# Designing a minibinder for FlgA

The target is the Flagella basal body P-ring formation protein FlgA C-terminal domain-containing protein, from Pseudomonadota.

Target sequence: MRAPAVPVGAATVVTMPVAKGPPVIKRGDPVLIEAASDGFQISREGIAMGDAAVGARLLVKVGDTRTPVQAIAIADGRATLPGWGQ

Starting binder: SKINPKVFYDRRNLRKIKRKIRKIIKRLRDILKNAEKDDGDNESQIELIKELVEFLKAFLKKIEKEEASL

The two are predicted to dock like this:
Amino acid sequence: MRAPAVPVGAATVVTMPVAKGPPVIKRGDPVLIEAASDGFQISREGIAMGDAAVGARLLVKVGDTRTPVQAIAIADGRATLPGWGQ
Amino acid sequence: SKINPKVFYDRRNLRKIKRKIRKIIKRLRDILKNAEKDDGDNESQIELIKELVEFLKAFLKKIEKEEASL
């Protein structure tokens, strides 16, 4: 029978409820806009036009289009389409 | 092509891969409908979604040909 351990590490880093945290994508970074399902994915490469933390919306320049594409940051250099997780 | 597939699939599971691709197409079409309802300037977003759908439809046809050759 194991004695319950105090999860000290779980409470040591409590940031303000800033939903986004530090940026994982920065302006000028290459970004892959991904569409994925269970081990299959496709992506379209673009250039970040602003900084984004995980879960944050950013604009991505894709090819020579006149307007940027909106995306949601998920990790360093990776993003999804808005609404993908719904 | 401007679109990069990153896929590992086993040729023995072509039906499973086709199902995954169809799920992605369905989700893209749902997102496309919402984007087309938006009054904002999202022409590039709509174009990207359409390109992804067309790529996946062509990719499905390639897999169907591969499956038929087994």

All structures and binding effects here are computed rather than measured.

## Helix 2 and the target's strands

Problem: Evaluate the effect of I3V and L56E on the binder's predicted affinity.

Solution: Predicted affinity falls sharply, so the starting design remains the template, the best design so far. Binder I3 and L56 originally touch target I42, and L56 also meets target F40. The mutant cannot be placed reliably, perhaps because glutamate brings charge into this hydrophobic patch.

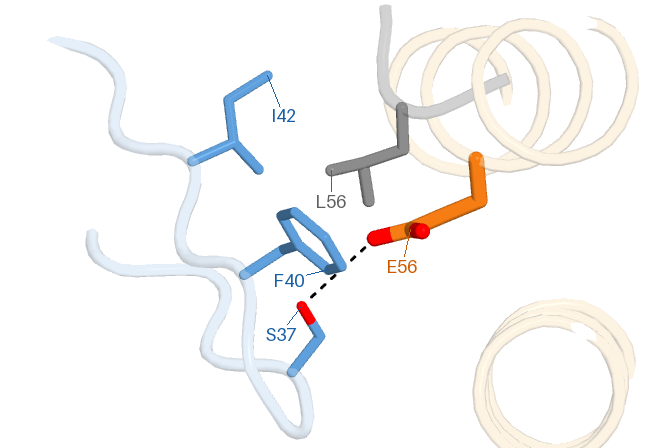
L56E near target S37, F40 and I42, with the old side chain gray, the new one orange and target residues blue. Throughout, dashed lines are the polar contacts of just the one model drawn; the text counts only contacts that most of the models share.

Problem: Categorise K2R, K6L, L48V and L52Y together as affinity-enhancing, affinity-reducing or affinity-neutral.

Solution: Affinity-reducing, by prediction. Binder Y52 gains hydrogen bonds to the backbone of target I33 and R44, and L6 pairs with target Q41. However, binder L48 rests against target I33, R44 and V69, whereas the shorter valine only grazes the surface, which may outweigh those gains.

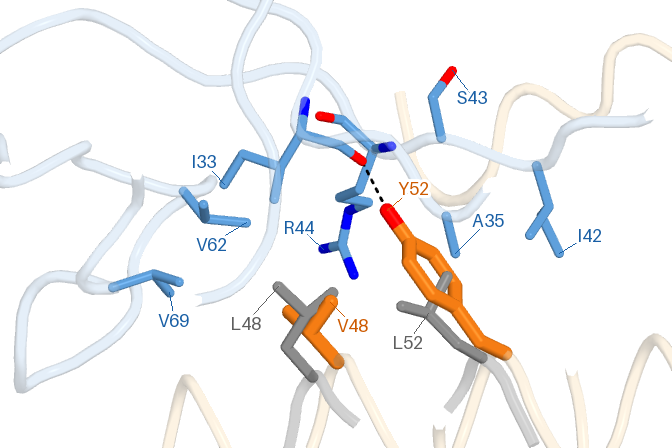
L52Y and L48V near target I33, I42, R44 and V69.

Problem: How is predicted binding affected by L48F and F59A?

Solution: Negatively. Binder F48 keeps the leucine's contacts and adds target V62 and L81, but A59 loses the contact with target F40. Removing that aromatic partner may cost more than the new ring supplies.

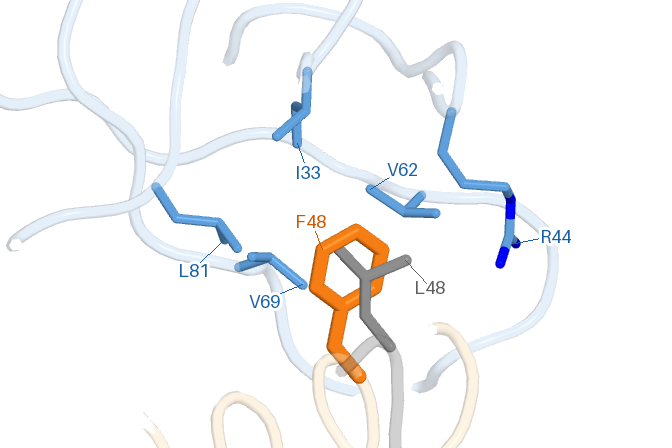
L48F among target I33, R44, V62, V69 and L81.

## The helices and the target's loops

Problem: Should the mutant with F8L, K23F, R27H and L56N be expected to bind worse than the template?

Solution: Yes, much worse. In the template, binder R27 hydrogen-bonds to the backbone of target G83, W84 and Q86. Histidine has less reach, and asparagine makes position 56 polar. Either could matter, but the mutant's placement is too uncertain to tell.

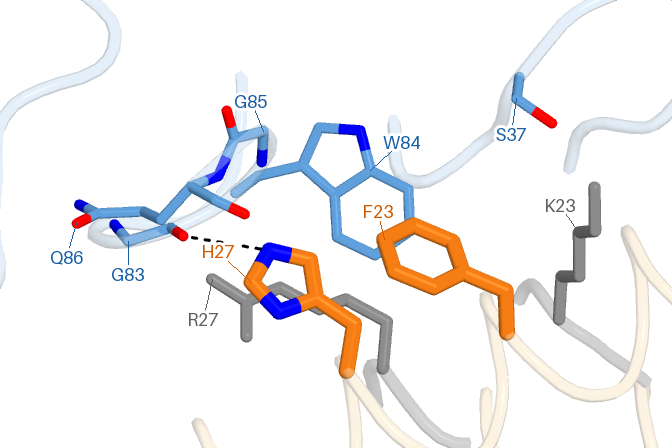
R27H and K23F with target S37, G83, W84 and Q86.

Problem: Evaluate the predicted effect of I3W, V7F, S44Y and E51G.

Solution: Predicted affinity drops steeply. Binder W3 spreads from target I42 to S43 and R44, and F7 reaches target F40. Yet Y44 loses the serine's hydrogen bonds to target T67, and glycine at 51 may destabilise helix 2.

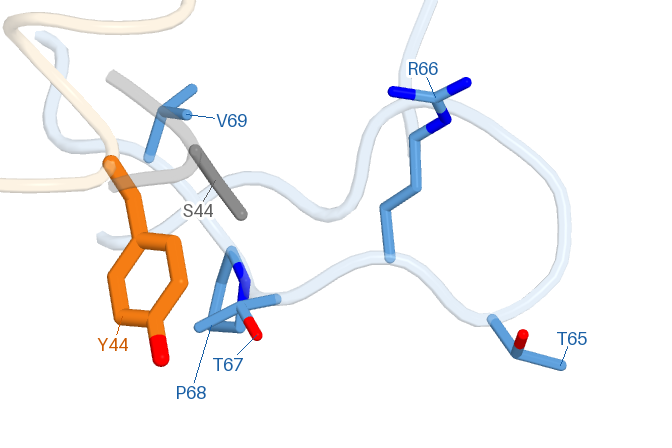
S44Y beside target R66, T67, P68 and V69.

Problem: Categorise the combination of I24V and S44V.

Solution: Affinity-reducing in the model. Binder V24, in helix 1, gains target A35 but loses W84. Binder V44 still touches target T67 but has no hydroxyl to bond with it. Both replacements of the serine lose these bonds, suggesting that they are useful.

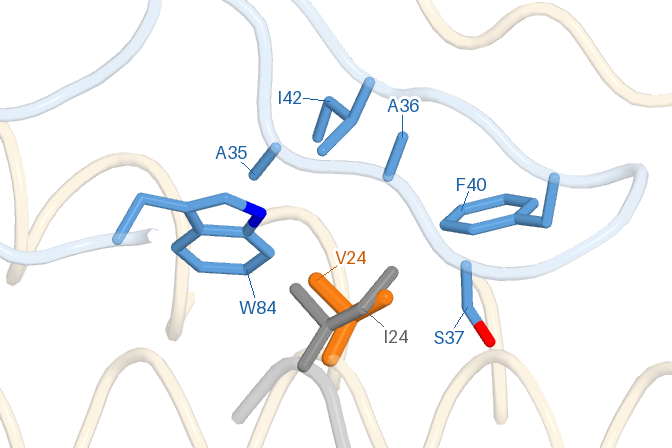
I24V near target A35, A36, S37, F40 and W84.

Problem: What do K20R, I21T, K23Y and L56R do to predicted binding?

Solution: They weaken it greatly. Template residues K20, I21 and L56 all contact target F40, and the mutant has no dependable binding position. Glutamate, asparagine and arginine at 56 all accompany this result, suggesting a need for hydrophobicity there, although none is tested alone.

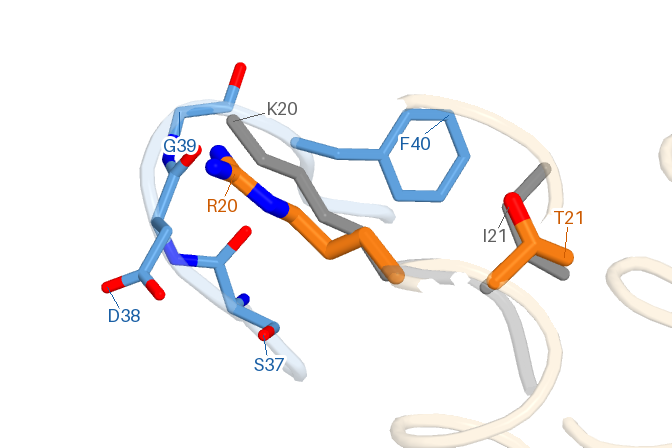
K20R and I21T, laid onto the template's pose, near target S37, D38, G39 and F40.

## The stretch around target Q70

Problem: Is the mutant with Q45N and L52M expected to bind worse than the template?

Solution: No, it should bind better, and it becomes the template. Binder N45 preserves the hydrogen bond to the backbone of target Q70 and adds contact with V69, while binder D41 also bonds to that glutamine. Binder M52 keeps target I42 and reaches S43. The shorter amide and flexible methionine may both fit more closely.

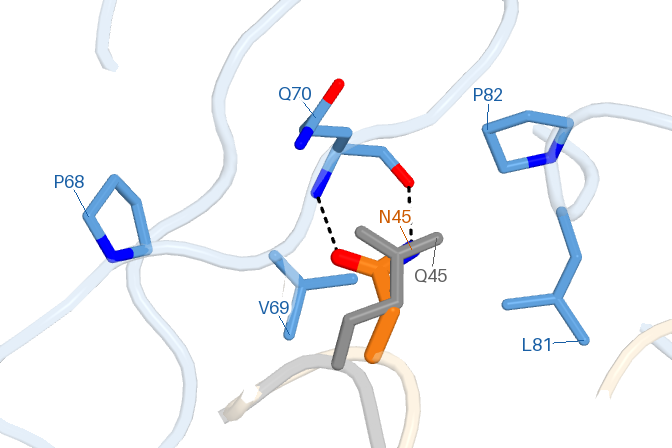
Q45N beside target P68, V69 and Q70.

## The binder's N-terminal segment

Problem: Evaluate the effect of K2L and I3Y on predicted affinity.

Solution: There is no discernible effect, and the template stays. Binder K2 only brushes target S43 and R44, while I3 touches I42. Neither replacement holds a lasting contact, so these interactions appear dispensable.

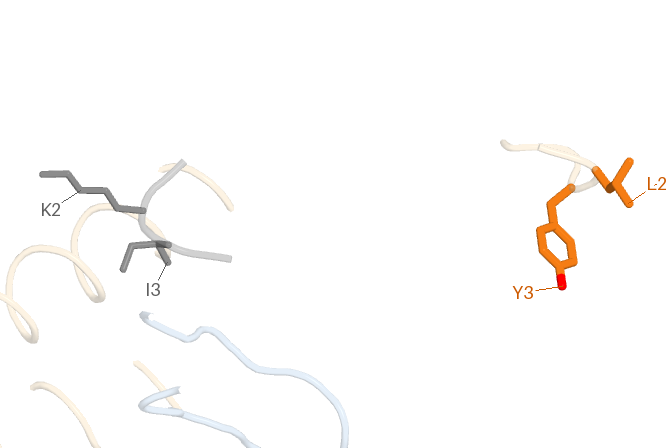
I3Y and K2L, with the old binder laid onto the new pose and no target residue close enough to draw.

Problem: Categorise the mutant carrying K2N, N4R, R27K and N42Q.

Solution: Affinity-neutral, as predicted, so it is not kept. Binder R4 retains the backbone pairing with target S43, which needs no particular side chain. Binder K27 still bonds to target W84 but gives up G83 and Q86, suggesting that arginine's full network is not essential.

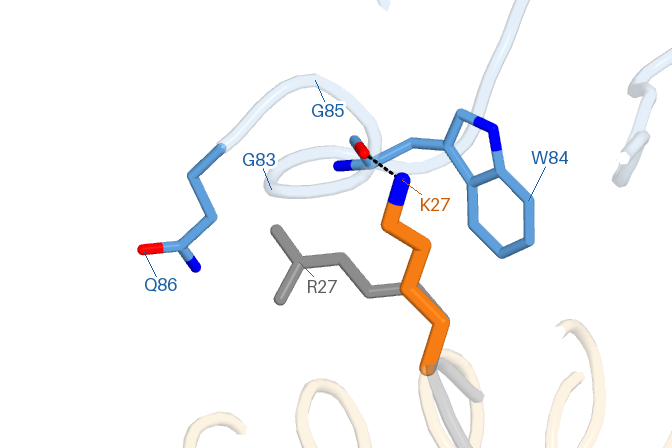
R27K beside target G83, W84, G85 and Q86.

Problem: How is modelled binding affected by P5F and F8R?

Solution: Positively, and both substitutions enter the template. Binder P5 only skims target Q41 and I42, whereas phenylalanine lies against F40 and I42. Position 8 gains a backbone hydrogen bond with target G39. Added hydrophobic cover and longer strand pairing could both contribute.

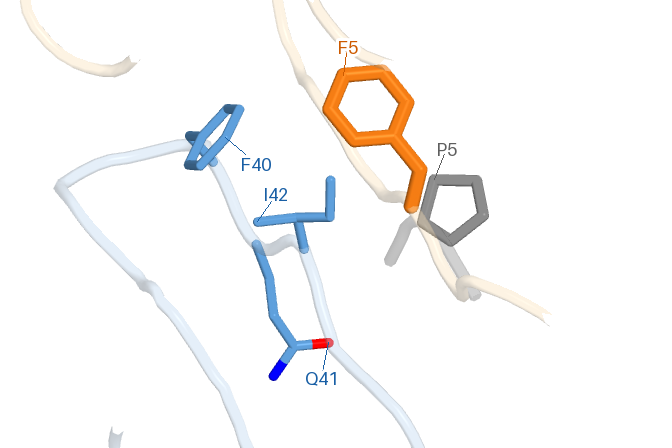
P5F beside target F40, Q41 and I42.

Problem: Would N4D and F5M be expected to make binding worse?

Solution: No, it should stay about the same, and the template is unchanged. Binder D4 keeps the backbone bond with target S43. Binder M5 loses target I42 but still covers F40, so an aromatic ring seems optional here.

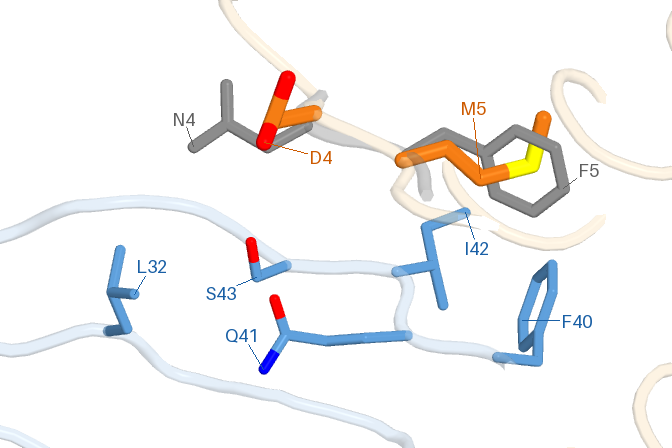
N4D and F5M near target F40, Q41, I42 and S43.

Problem: Evaluate the predicted effect of K2I, N4D, K6I and K20N.

Solution: Predicted affinity decreases. Binder N20 keeps the lysine's bond to the backbone of target D38 and adds one to S37, while I2 bonds to target R44. However, positions 4 and 6 lose their backbone pairing with target S43 and Q41, a plausible cause of the decline.

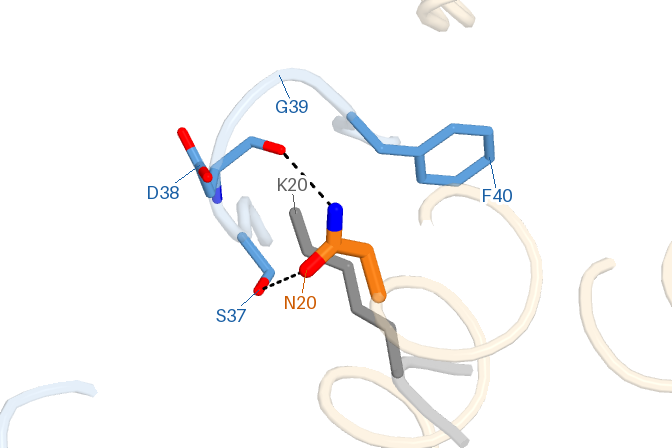
K20N beside target S37, D38, G39 and F40.

## The helix faces and the neighbouring strand

Problem: Categorise N42S together with M52Q.

Solution: Strongly affinity-reducing in the prediction. Binder position 42 is marginal before and after. Binder Q52 still meets target I42 but loses S43, a small change that hardly explains the drop. A polar amide may be poorly suited to lying against isoleucine.

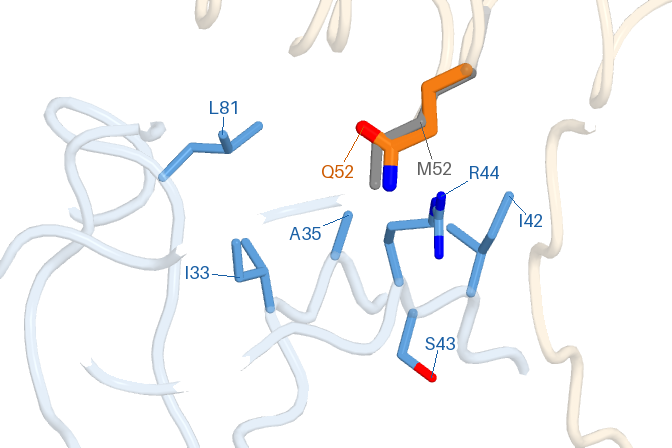
M52Q near target I33, A35, I42 and S43.

Problem: How do K6I, I17T, K20N and I24V affect predicted binding?

Solution: Positively, and this mutant becomes the template. The binder's strand slides by two residues: I6 pairs with target S43 and R8 with target Q41. Binder F5 leaves target F40 and gains R44, while binder Y9 takes up F40. In helix 1, N20 bonds to target S37 and D38, V24 trades target F40 for A36 and S37 while keeping W84, and T17 only grazes target F40.

K6I, K20N and I24V all appear in earlier mutants that fare worse, so their value probably depends on context. Here, unlike in those mutants, K6I comes with intact strand pairing, and I24V comes without a change to binder S44.

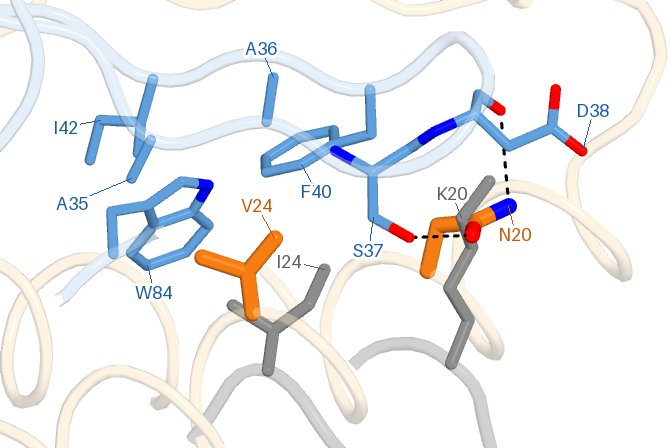
I24V and K20N near target A36, S37, D38, F40 and W84.

Problem: Should the mutant with I31T and F55I be expected to bind worse than the template?

Solution: Yes, worse. Binder I31 sits against target G83 and W84, which the smaller, polar threonine scarcely reaches, and binder R27 loses its bond to G83. Binder I55 keeps the contact with target I42. Reduced cover of the tryptophan is a plausible cause, though the substitutions are not separated.

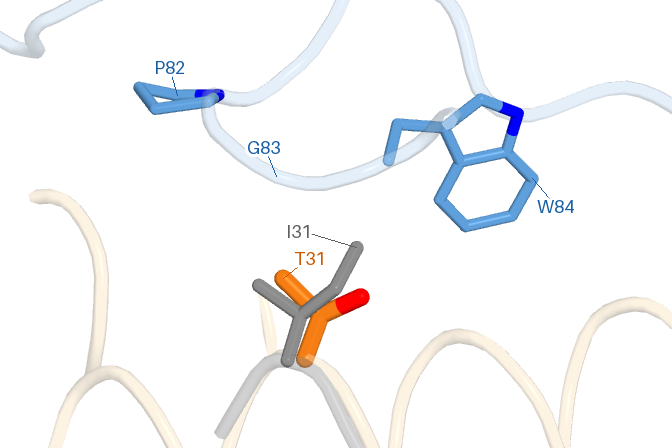
I31T beside target P82, G83 and W84.

## The whole interface

The best design carries P5F, K6I, F8R, I17T, K20N, I24V, Q45N and L52M. It is predicted to bind far better than the starting design, with a confidently modelled interface.

Final binder: SKINFIVRYDRRNLRKTKRNIRKVIKRLRDILKNAEKDDGDNESNIELIKEMVEFLKAFLKKIEKEEASL

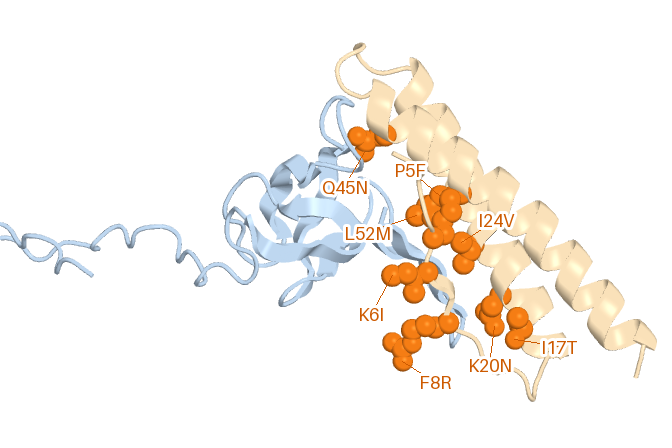
The final complex, with the target pale blue, the binder pale orange and side chains that differ from the start as orange spheres.

The predictions favor hydrophobic cover for target F40 and I42, supplied by binder F5, V7, Y9, I21, F55, L56 and F59. They also favor aliphatic side chains at binder 24, 28 and 31 around target W84, with arginine or lysine at 27 to bond to its backbone. Binder L48 suits the surface at target R44 and V69, and methionine is the best-supported choice at 52, although it has no firm target contact in the final model.

The favored polar contacts are backbone pairing from binder 6 and 8 to target S43 and Q41, and short hydrogen-bonding side chains: binder N20 for target S37 and D38, S44 for target T67, and N45 for target Q70. Binder K16 adds a salt bridge to target D38.

Because every mutant combines substitutions, the cautions are inferences. The predictions argue against polar or charged residues at binder 56, glutamine at 52, smaller side chains at 31, 48 or 59, replacing the serine at 44, and breaking the strand pairing.